Tuning a minibinder against the ENTH domain of EPSIN 1

A tyrosine sits on a helix of the ENTH domain of Arabidopsis thaliana clathrin interactor EPSIN 1, offering a broad ring and a polar tip. It belongs to a mostly helical site that also holds serines, glutamates and a hydrophobic patch near the target's N terminus.

Target sequence: LKVLKVPEMEQKVLDATDNEPWGPHGTALAEIAQATKKFSECQMVMSVLWTRLSETGKDWRYVYKALAVIDYLISNGSERAVDEIIEHTYQISSLTSFEYVEPNGKDVGINVRKKAENIVALLNNKEKISEIR

Starting binder, 74 residues: QSLEEAIESIKRRVRPKYARLGKIKQAKGREIGQKNYGDPKKVEEQLERVRASTYNQMQLKIRIDINRELRRLQ

Folding the sequences together gives this model.
């Protein structure tokens, strides 16, 4: 059996938003940000990110890493990417109530909630976005 | 268990999730569009883009899950 072939940029975003306890690596973030300068590549990058944000529960690292990429794109991505992220503030805002506690009792969902809160605060402050770009 | 059965199981899980997400995005998009636009045609164009985007995201999730299942079977 053979996996379905995927576009290279889609795979790069999937790799950057995986379930490993480390990453995404800075070179991957820079490549993704550069890709957002082209319309079709930007659409692909953002589509994967929105798909990852819809994960729940034990898959919280997919969500957290997607937020990390989004955060990087606010500073380093194309204006098209920033505009689309702003349009999705409502989805990011929903993650400020993300809940997941590991079997050992550790509230790892707080990692997602804090990241989402910081991003929403930034998205509501266009002067700050302009400063950090 | 066959690949076809696994694909149908993935679709049964994913489709309702994205149907619900689509309703939420449509309601929010309509609210924002009506507040910011006076032109109902522009609001409907925005809602069609949201619907198409949501469908594409669902298909993407299905493909991601299929590839994960194919790797598990190998």
């Amino acid at each position: 059996l053979k996996v379905l072939k995927v576009p290279e940029m889609e795979q790069k975003v999937l790799d950057a938003t995986d379930n490993e306890p480390w990453g995404p690596h800075g070179t991957a973030l820079a490549e993704i940000a550069q890709a957002t300068k082209k319309f079709s590549e930007c659409q692909m990058v953002m589509s994967v990110l929105w798909t990852r944000l819809s994960e729940t529960g034990k898959d919280w690292r997919y969500v957290y890493k997607a937020l990390a990429v989004i955060d990087y794109l606010i500073s380093n991505g194309s204006e098209r990417a920033v505009d689309e992220i702003i349009e999705h503030t409502y989805q990011i805002s929903s993650l400020t109530s993300f809940e997941y506690v590991e079997p050992n009792g550790k509230d790892v969902g707080i990692n997602v909630r804090k990241k989402a809160e910081n991003i929403v605060a930034l998205l509501n402050n266009k002067e700050k976005i302009s400063e950090i770009r | 268990q066959s690949l076809e059965e696994a694909i149908e199981s993935i679709k049964r899980r994913v489709r309702p999730k994205y149907a619900r997400l689509g309703k939420i995005k449509q309601a929010k998009g309509r609210e924002i569009g009506q507040k910011n636009y006076g032109d109902p045609k522009k609001v409907e164009e925005q809602l069609e883009r949201v619907r198409a985007s949501t469908y594409n995201q669902m298909q993407l999730k299905i493909r991601i899950d299929i590839n994960r299942e194919l790797r598990r079977l190998q």

Each variant below adds one mutation to the best design so far. All structures and binding outcomes are computer predictions, not measurements.

We begin with lysine in place of Arg20, on the binder's first helix, and the variant is predicted to bind about as strongly as the starting design. Neither side chain keeps a lasting contact with the target, and both are long and positively charged, which may explain the tie. Arg20 stays.

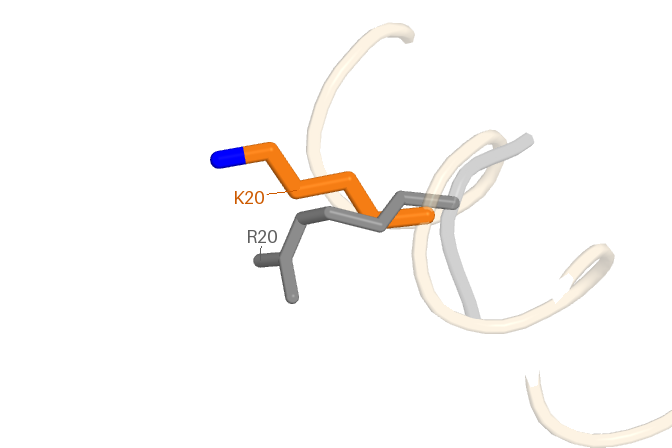
Lysine (orange) in place of Arg20 (gray), with no target residue (blue in close-ups) near enough to be drawn. The close-ups each come from a single predicted structure, whose polar contacts are dashed; a bond that most other predictions lack is treated as absent in the text.

Next comes isoleucine in place of Lys28, whose modelled binding is on par with that of the starting design. Both residues rest against the target's Tyr90. In this pose, a branched hydrocarbon can apparently stand in for the carbon stem of lysine, but it offers no advantage, so Lys28 remains.

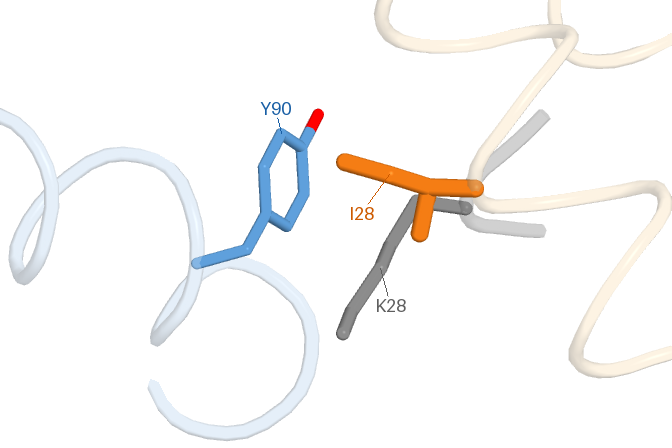
Isoleucine in place of Lys28, with the target's Tyr90.

Computationally, the binder carrying asparagine in place of Gln57, on the second helix, binds less well than the starting design. Either amide only grazes the target's Ser47, Trp50 and Thr51. Elsewhere, the binder's Lys17 and Tyr18 lose their hydrogen bonds to target Ser54, and Lys17 pairs with target Glu55 and Asp59 instead. The cost of the shorter side chain may therefore be indirect.

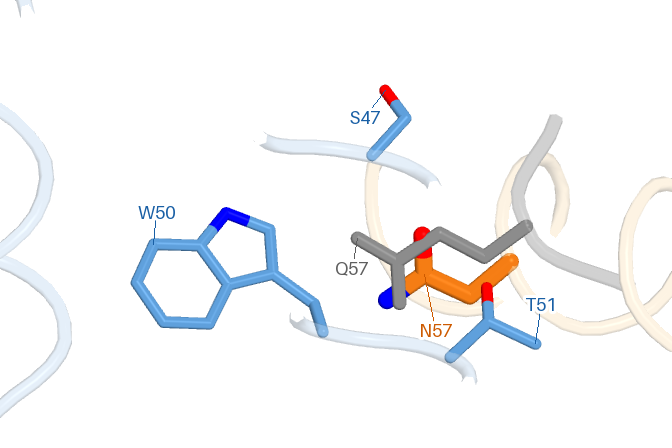
Asparagine in place of Gln57, with the target's Ser47, Trp50 and Thr51.

With tyrosine in place of Gln57, the binder is predicted to bind far more weakly than the starting design. No reliable bound arrangement emerges, so contacts cannot explain the loss. A bulky ring may simply not fit where glutamine lies lightly against the target. Gln57 is kept.

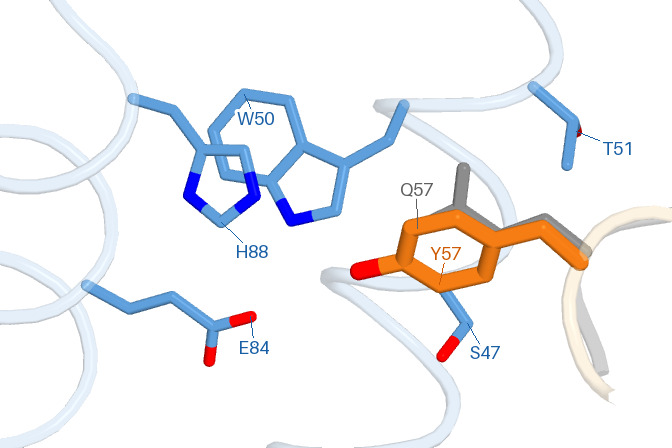
Tyrosine in place of Gln57, with the target's Ser47, Trp50, Thr51, Glu84 and His88.

For lysine in place of Arg71, near the binder's C terminus, computed binding is level with that of the starting design. Each side chain leans on the target's Val3, a contact that probably needs only the hydrocarbon stretch they share. Arg71 stays.

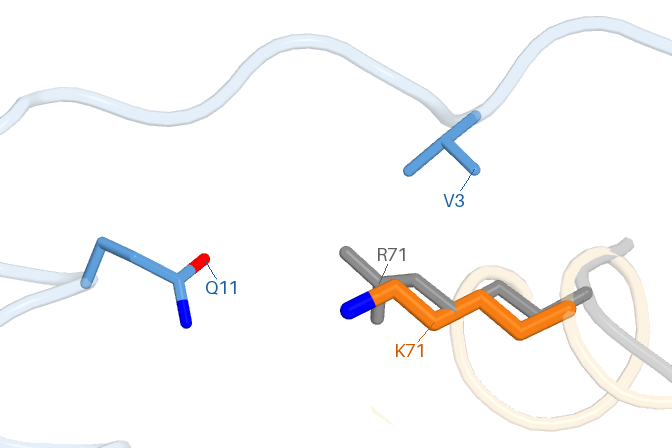
Lysine in place of Arg71, with the target's Val3 and Gln11.

In the model, the binder carrying glycine in place of Asn67 binds more strongly than the starting design. Asparagine lies against the target's Val3 and Leu4 and hydrogen-bonds to the Leu4 backbone, whereas glycine hardly reaches Val3. The binder shifts, bringing its Ile24 onto target Tyr90 and Ser94 and its Lys17 into a salt bridge with target Glu55, while its Lys25 leaves Tyr90. Glycine usually destabilizes a helix, but releasing the asparagine's hold may let the whole binder settle better. Gly67 is carried forward.

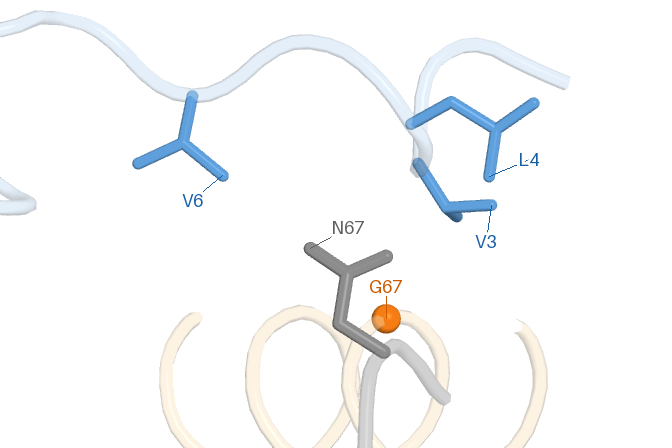
Glycine in place of Asn67, with the target's Val3, Leu4 and Val6.

On this new background we evaluate tyrosine in place of Lys28, and predicted binding is far weaker than for the best design so far. The ring meets the target's Tyr90, as lysine does, but the pose moves. The binder's Arg49 loses its salt bridge to target Glu87, its Val50 leaves target Tyr90, and its Ile24 leaves target Ser94. Making room for the ring seems to disrupt the surrounding interface.

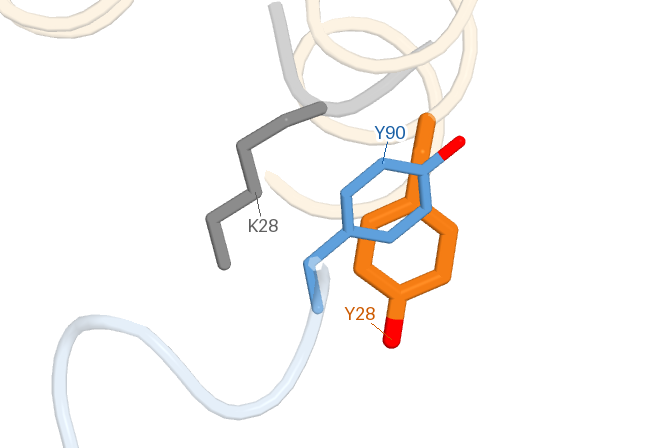
Tyrosine in place of Lys28, with the target's Tyr90.

Histidine in place of Lys28 is assessed next, and its modelled binding falls far below that of the best design so far. Contact with the target's Tyr90 survives, but the binder again shifts and gives up the same contacts at Ile24, Arg49 and Val50. Even a smaller ring appears to be a poor substitute for the flexible, charged lysine.

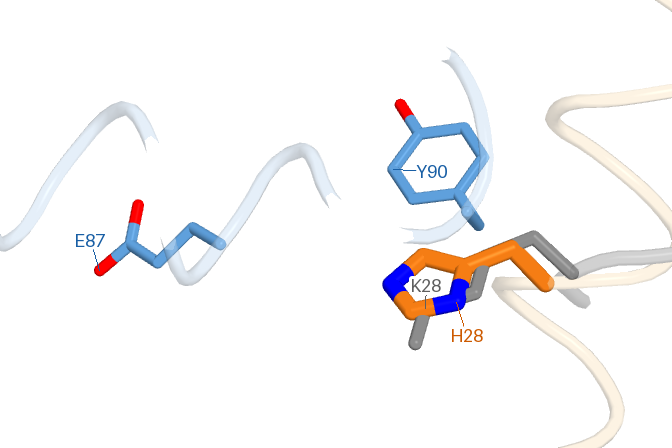
Histidine in place of Lys28, with the target's Glu87 and Tyr90.

Computationally, the binder with asparagine in place of Arg20 binds much less well than the best design so far. Arginine only brushes the target's Thr56, while asparagine sits against it, yet the salt bridges from binder Lys17 to target Glu55 and from binder Arg49 to target Glu87 disappear. Since lysine is tolerated here in the starting design, length or positive charge may matter more than direct contact. Arg20 stays.

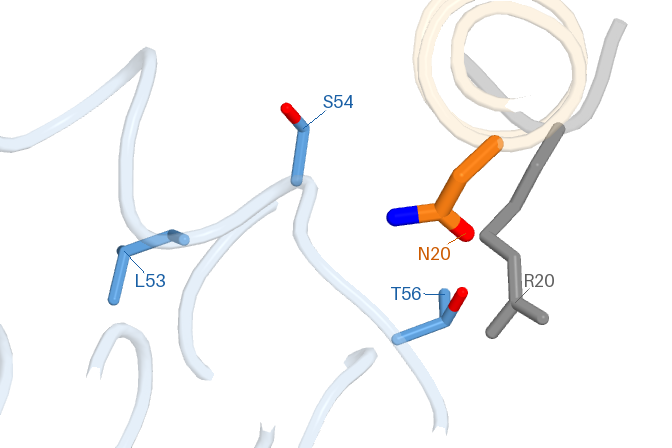
Asparagine in place of Arg20, with the target's Leu53, Ser54 and Thr56.

We return to isoleucine in place of Lys28, now alongside Gly67, and this binder is predicted to bind far more weakly than the best design so far. Isoleucine still touches the target's Tyr90, but the pose changes, taking binder Ile24 off target Tyr90 and Ser94 and parting binder Lys17 from target Glu55. The same mutation is harmless in the starting design, so the need for lysine seems to come with the newer pose. Lys28 is kept.

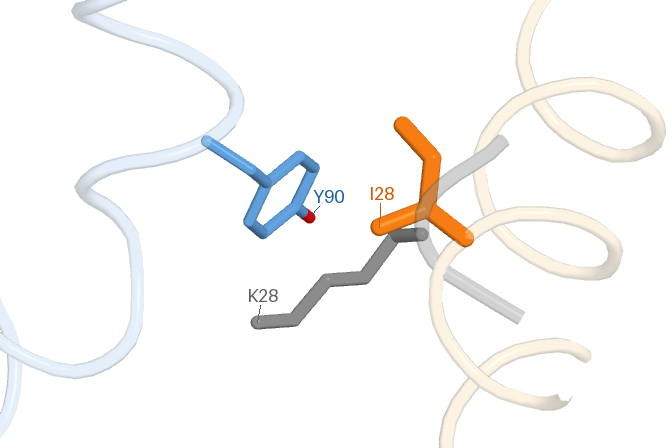
Isoleucine in place of Lys28, with the target's Tyr90.

For isoleucine in place of Leu70, expected binding roughly matches that of the best design so far. Leucine covers the target's Val3 and Leu4, and isoleucine keeps only Leu4. This hydrophobic patch appears to accept either shape, and Leu70 remains.

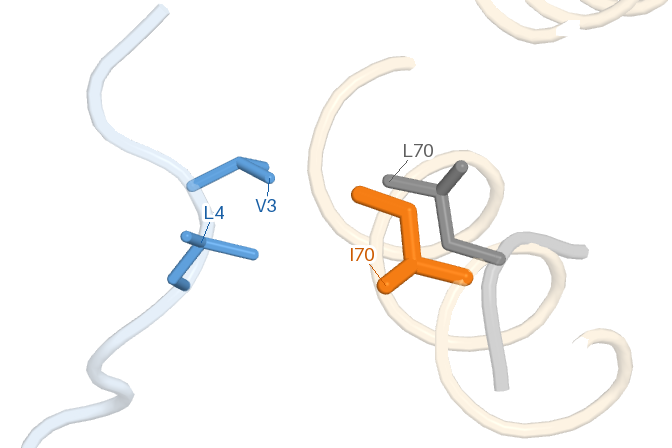
Isoleucine in place of Leu70, with the target's Val3 and Leu4.

In the model, the binder carrying tyrosine in place of Lys25 binds far more strongly than the best design so far. The lysine has no stable partner in this pose, whereas tyrosine lies against the target's Tyr90 and Gln91 and hydrogen-bonds to Gln91. The binder's Ile32 also reaches Tyr90. A ring probably buries surface that lysine leaves open. Binder Ile24 loses target Tyr90 and Ser94 here too, so those contacts are not essential in themselves. Tyr25 is carried forward.

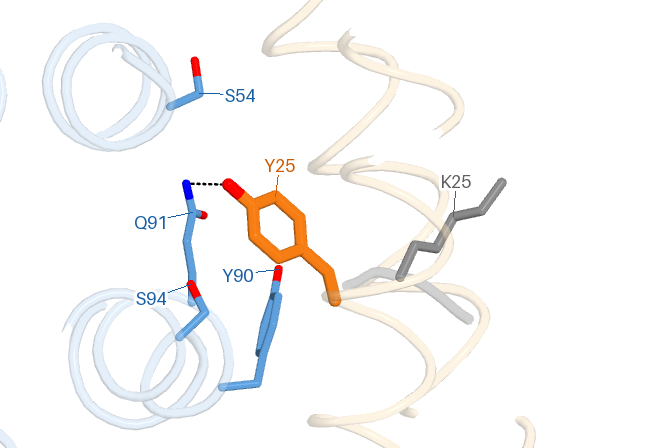
Tyrosine in place of Lys25, with the target's Ser54, Tyr90, Gln91 and Ser94.

With phenylalanine in place of Gly67, the binder is predicted to bind about as strongly as the best design so far. Where glycine skims the target's Val3, the ring settles on target Leu4 and Val6, but binder Arg63 loses its salt bridge to target Glu10 and binder Tyr18 its hydrogen bond to target Ser54. Gains and losses may cancel. The tie also suggests that glycine's benefit comes more from removing asparagine than from being small. Gly67 stays.

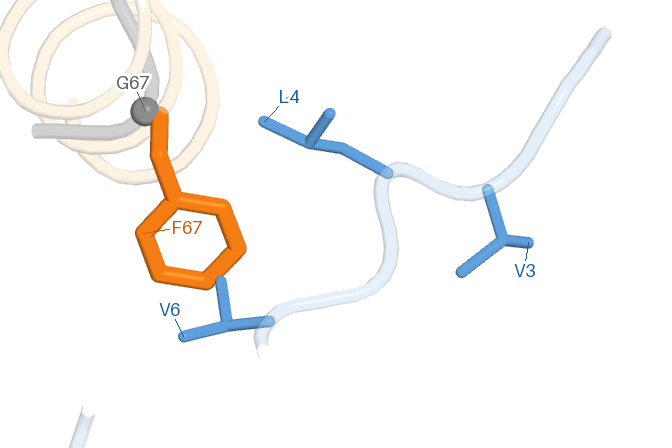
Phenylalanine in place of Gly67, with the target's Val3, Leu4 and Val6.

The next variant has phenylalanine in place of Gln46, and its computed binding is slightly stronger than that of the best design so far. Glutamine makes no persistent contact, while the ring reaches from the binder's second helix to the target's Glu87 and Tyr90. Binder Gln57 also gains a hydrogen bond to target Ser54. Extra packing around Tyr90 plausibly supplies the small gain, and Phe46 is carried forward.

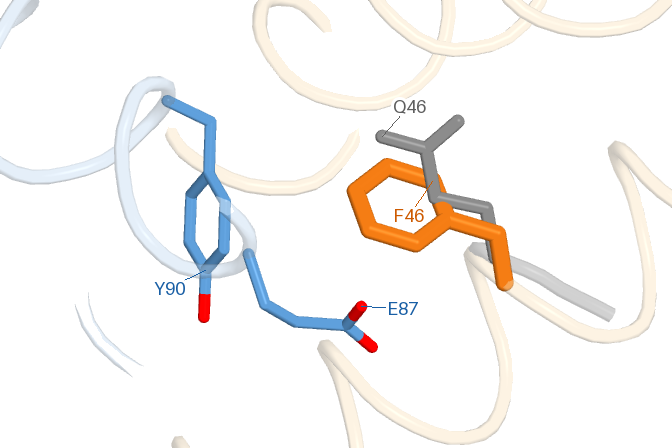
Phenylalanine in place of Gln46, with the target's Glu87 and Tyr90.

Computationally, the binder carrying lysine in place of Arg68 binds comparably to the best design so far. Both residues make only glancing contact with the target's Tyr62 and carry the same charge, so there is probably little to gain or lose. Arg68 remains.

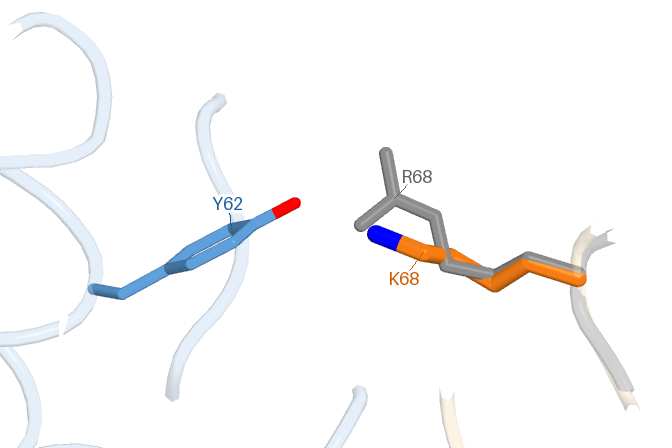
Lysine in place of Arg68, with the target's Tyr62.

We evaluate histidine in place of Tyr25, and this binder is expected to bind about as well as the best design so far. Histidine keeps the packing against the target's Tyr90 and Gln91 but lacks the hydrogen bond to Gln91. This suggests that the ring's packing matters more than that bond. Tyr25 is retained.

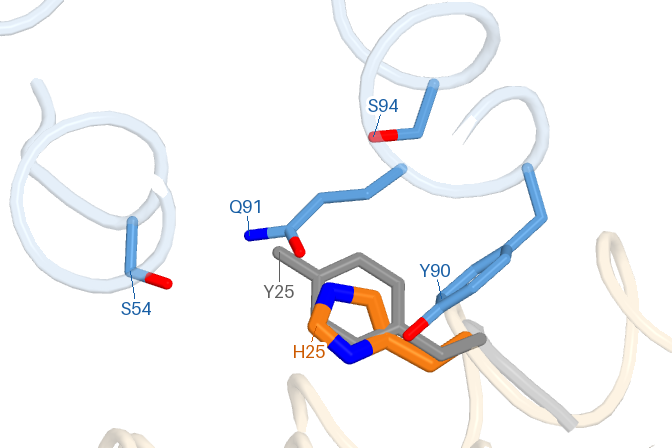
Histidine in place of Tyr25, with the target's Ser54, Tyr90, Gln91 and Ser94.

For arginine in place of Leu60, modelled binding is on par with that of the best design so far. Arginine preserves leucine's contacts with the target's Ser47, Val48 and Thr51 and adds a salt bridge to target Glu10. However, the binder's Arg63 loses its own bridge to that glutamate, so one charge pair seems merely to replace another. Leu60 stays.

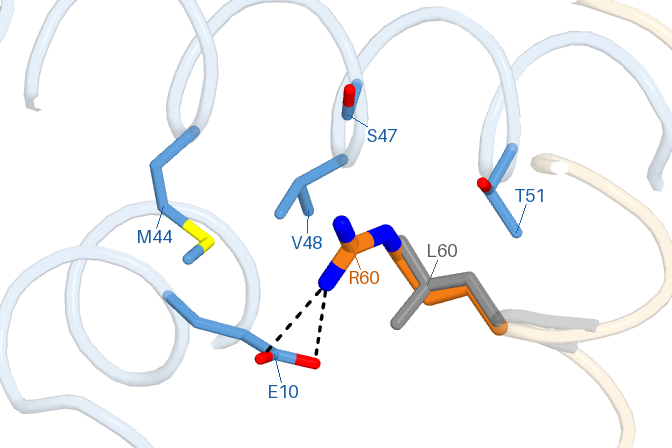
Arginine in place of Leu60, with the target's Glu10, Met44, Ser47, Val48 and Thr51.

The best design overall combines Tyr25, Phe46 and Gly67. It is predicted to bind far more strongly than the starting design, and its interface is modelled with confidence.

Final sequence: QSLEEAIESIKRRVRPKYARLGKIYQAKGREIGQKNYGDPKKVEEFLERVRASTYNQMQLKIRIDIGRELRRLQ

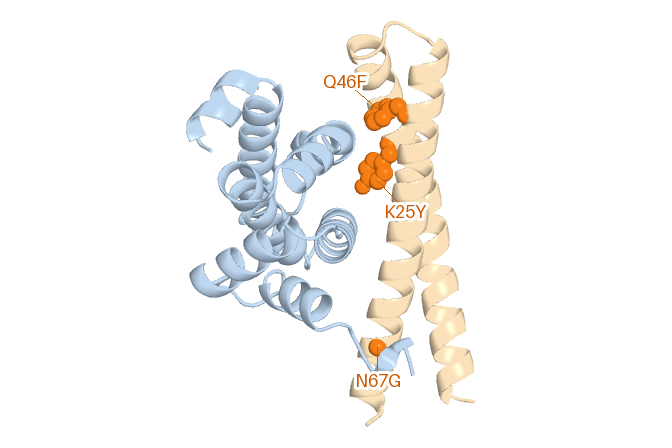
The final complex, with the target in pale blue, the binder in pale orange and the side chains that differ from the start as orange spheres.

Against this target, the predictions favor a binder that surrounds Tyr90. That means a ring at binder position 25, either tyrosine or histidine, with hydrophobic support from Ile32 and Val50 and a small further benefit from phenylalanine at 46. Along the second helix, the binder's Leu60, Ile64, Ile66 and Leu70 supply nonpolar packing from target Val48 to target Val3 and Leu4, with some freedom of choice at 60 and 70. Positive side chains at binder positions 17, 49, 61 and 63 meet the target's Glu55, Glu87 and Glu10.

The predictions also favor glutamine at binder position 57, glycine or phenylalanine over asparagine at 67, and, once that asparagine is gone, lysine at 28 and a long positive residue at 20. They argue against shortening the side chain at 57 or putting tyrosine there, against asparagine at 20, and against a ring or isoleucine at 28, where the local contact survives but the wider pose is disturbed.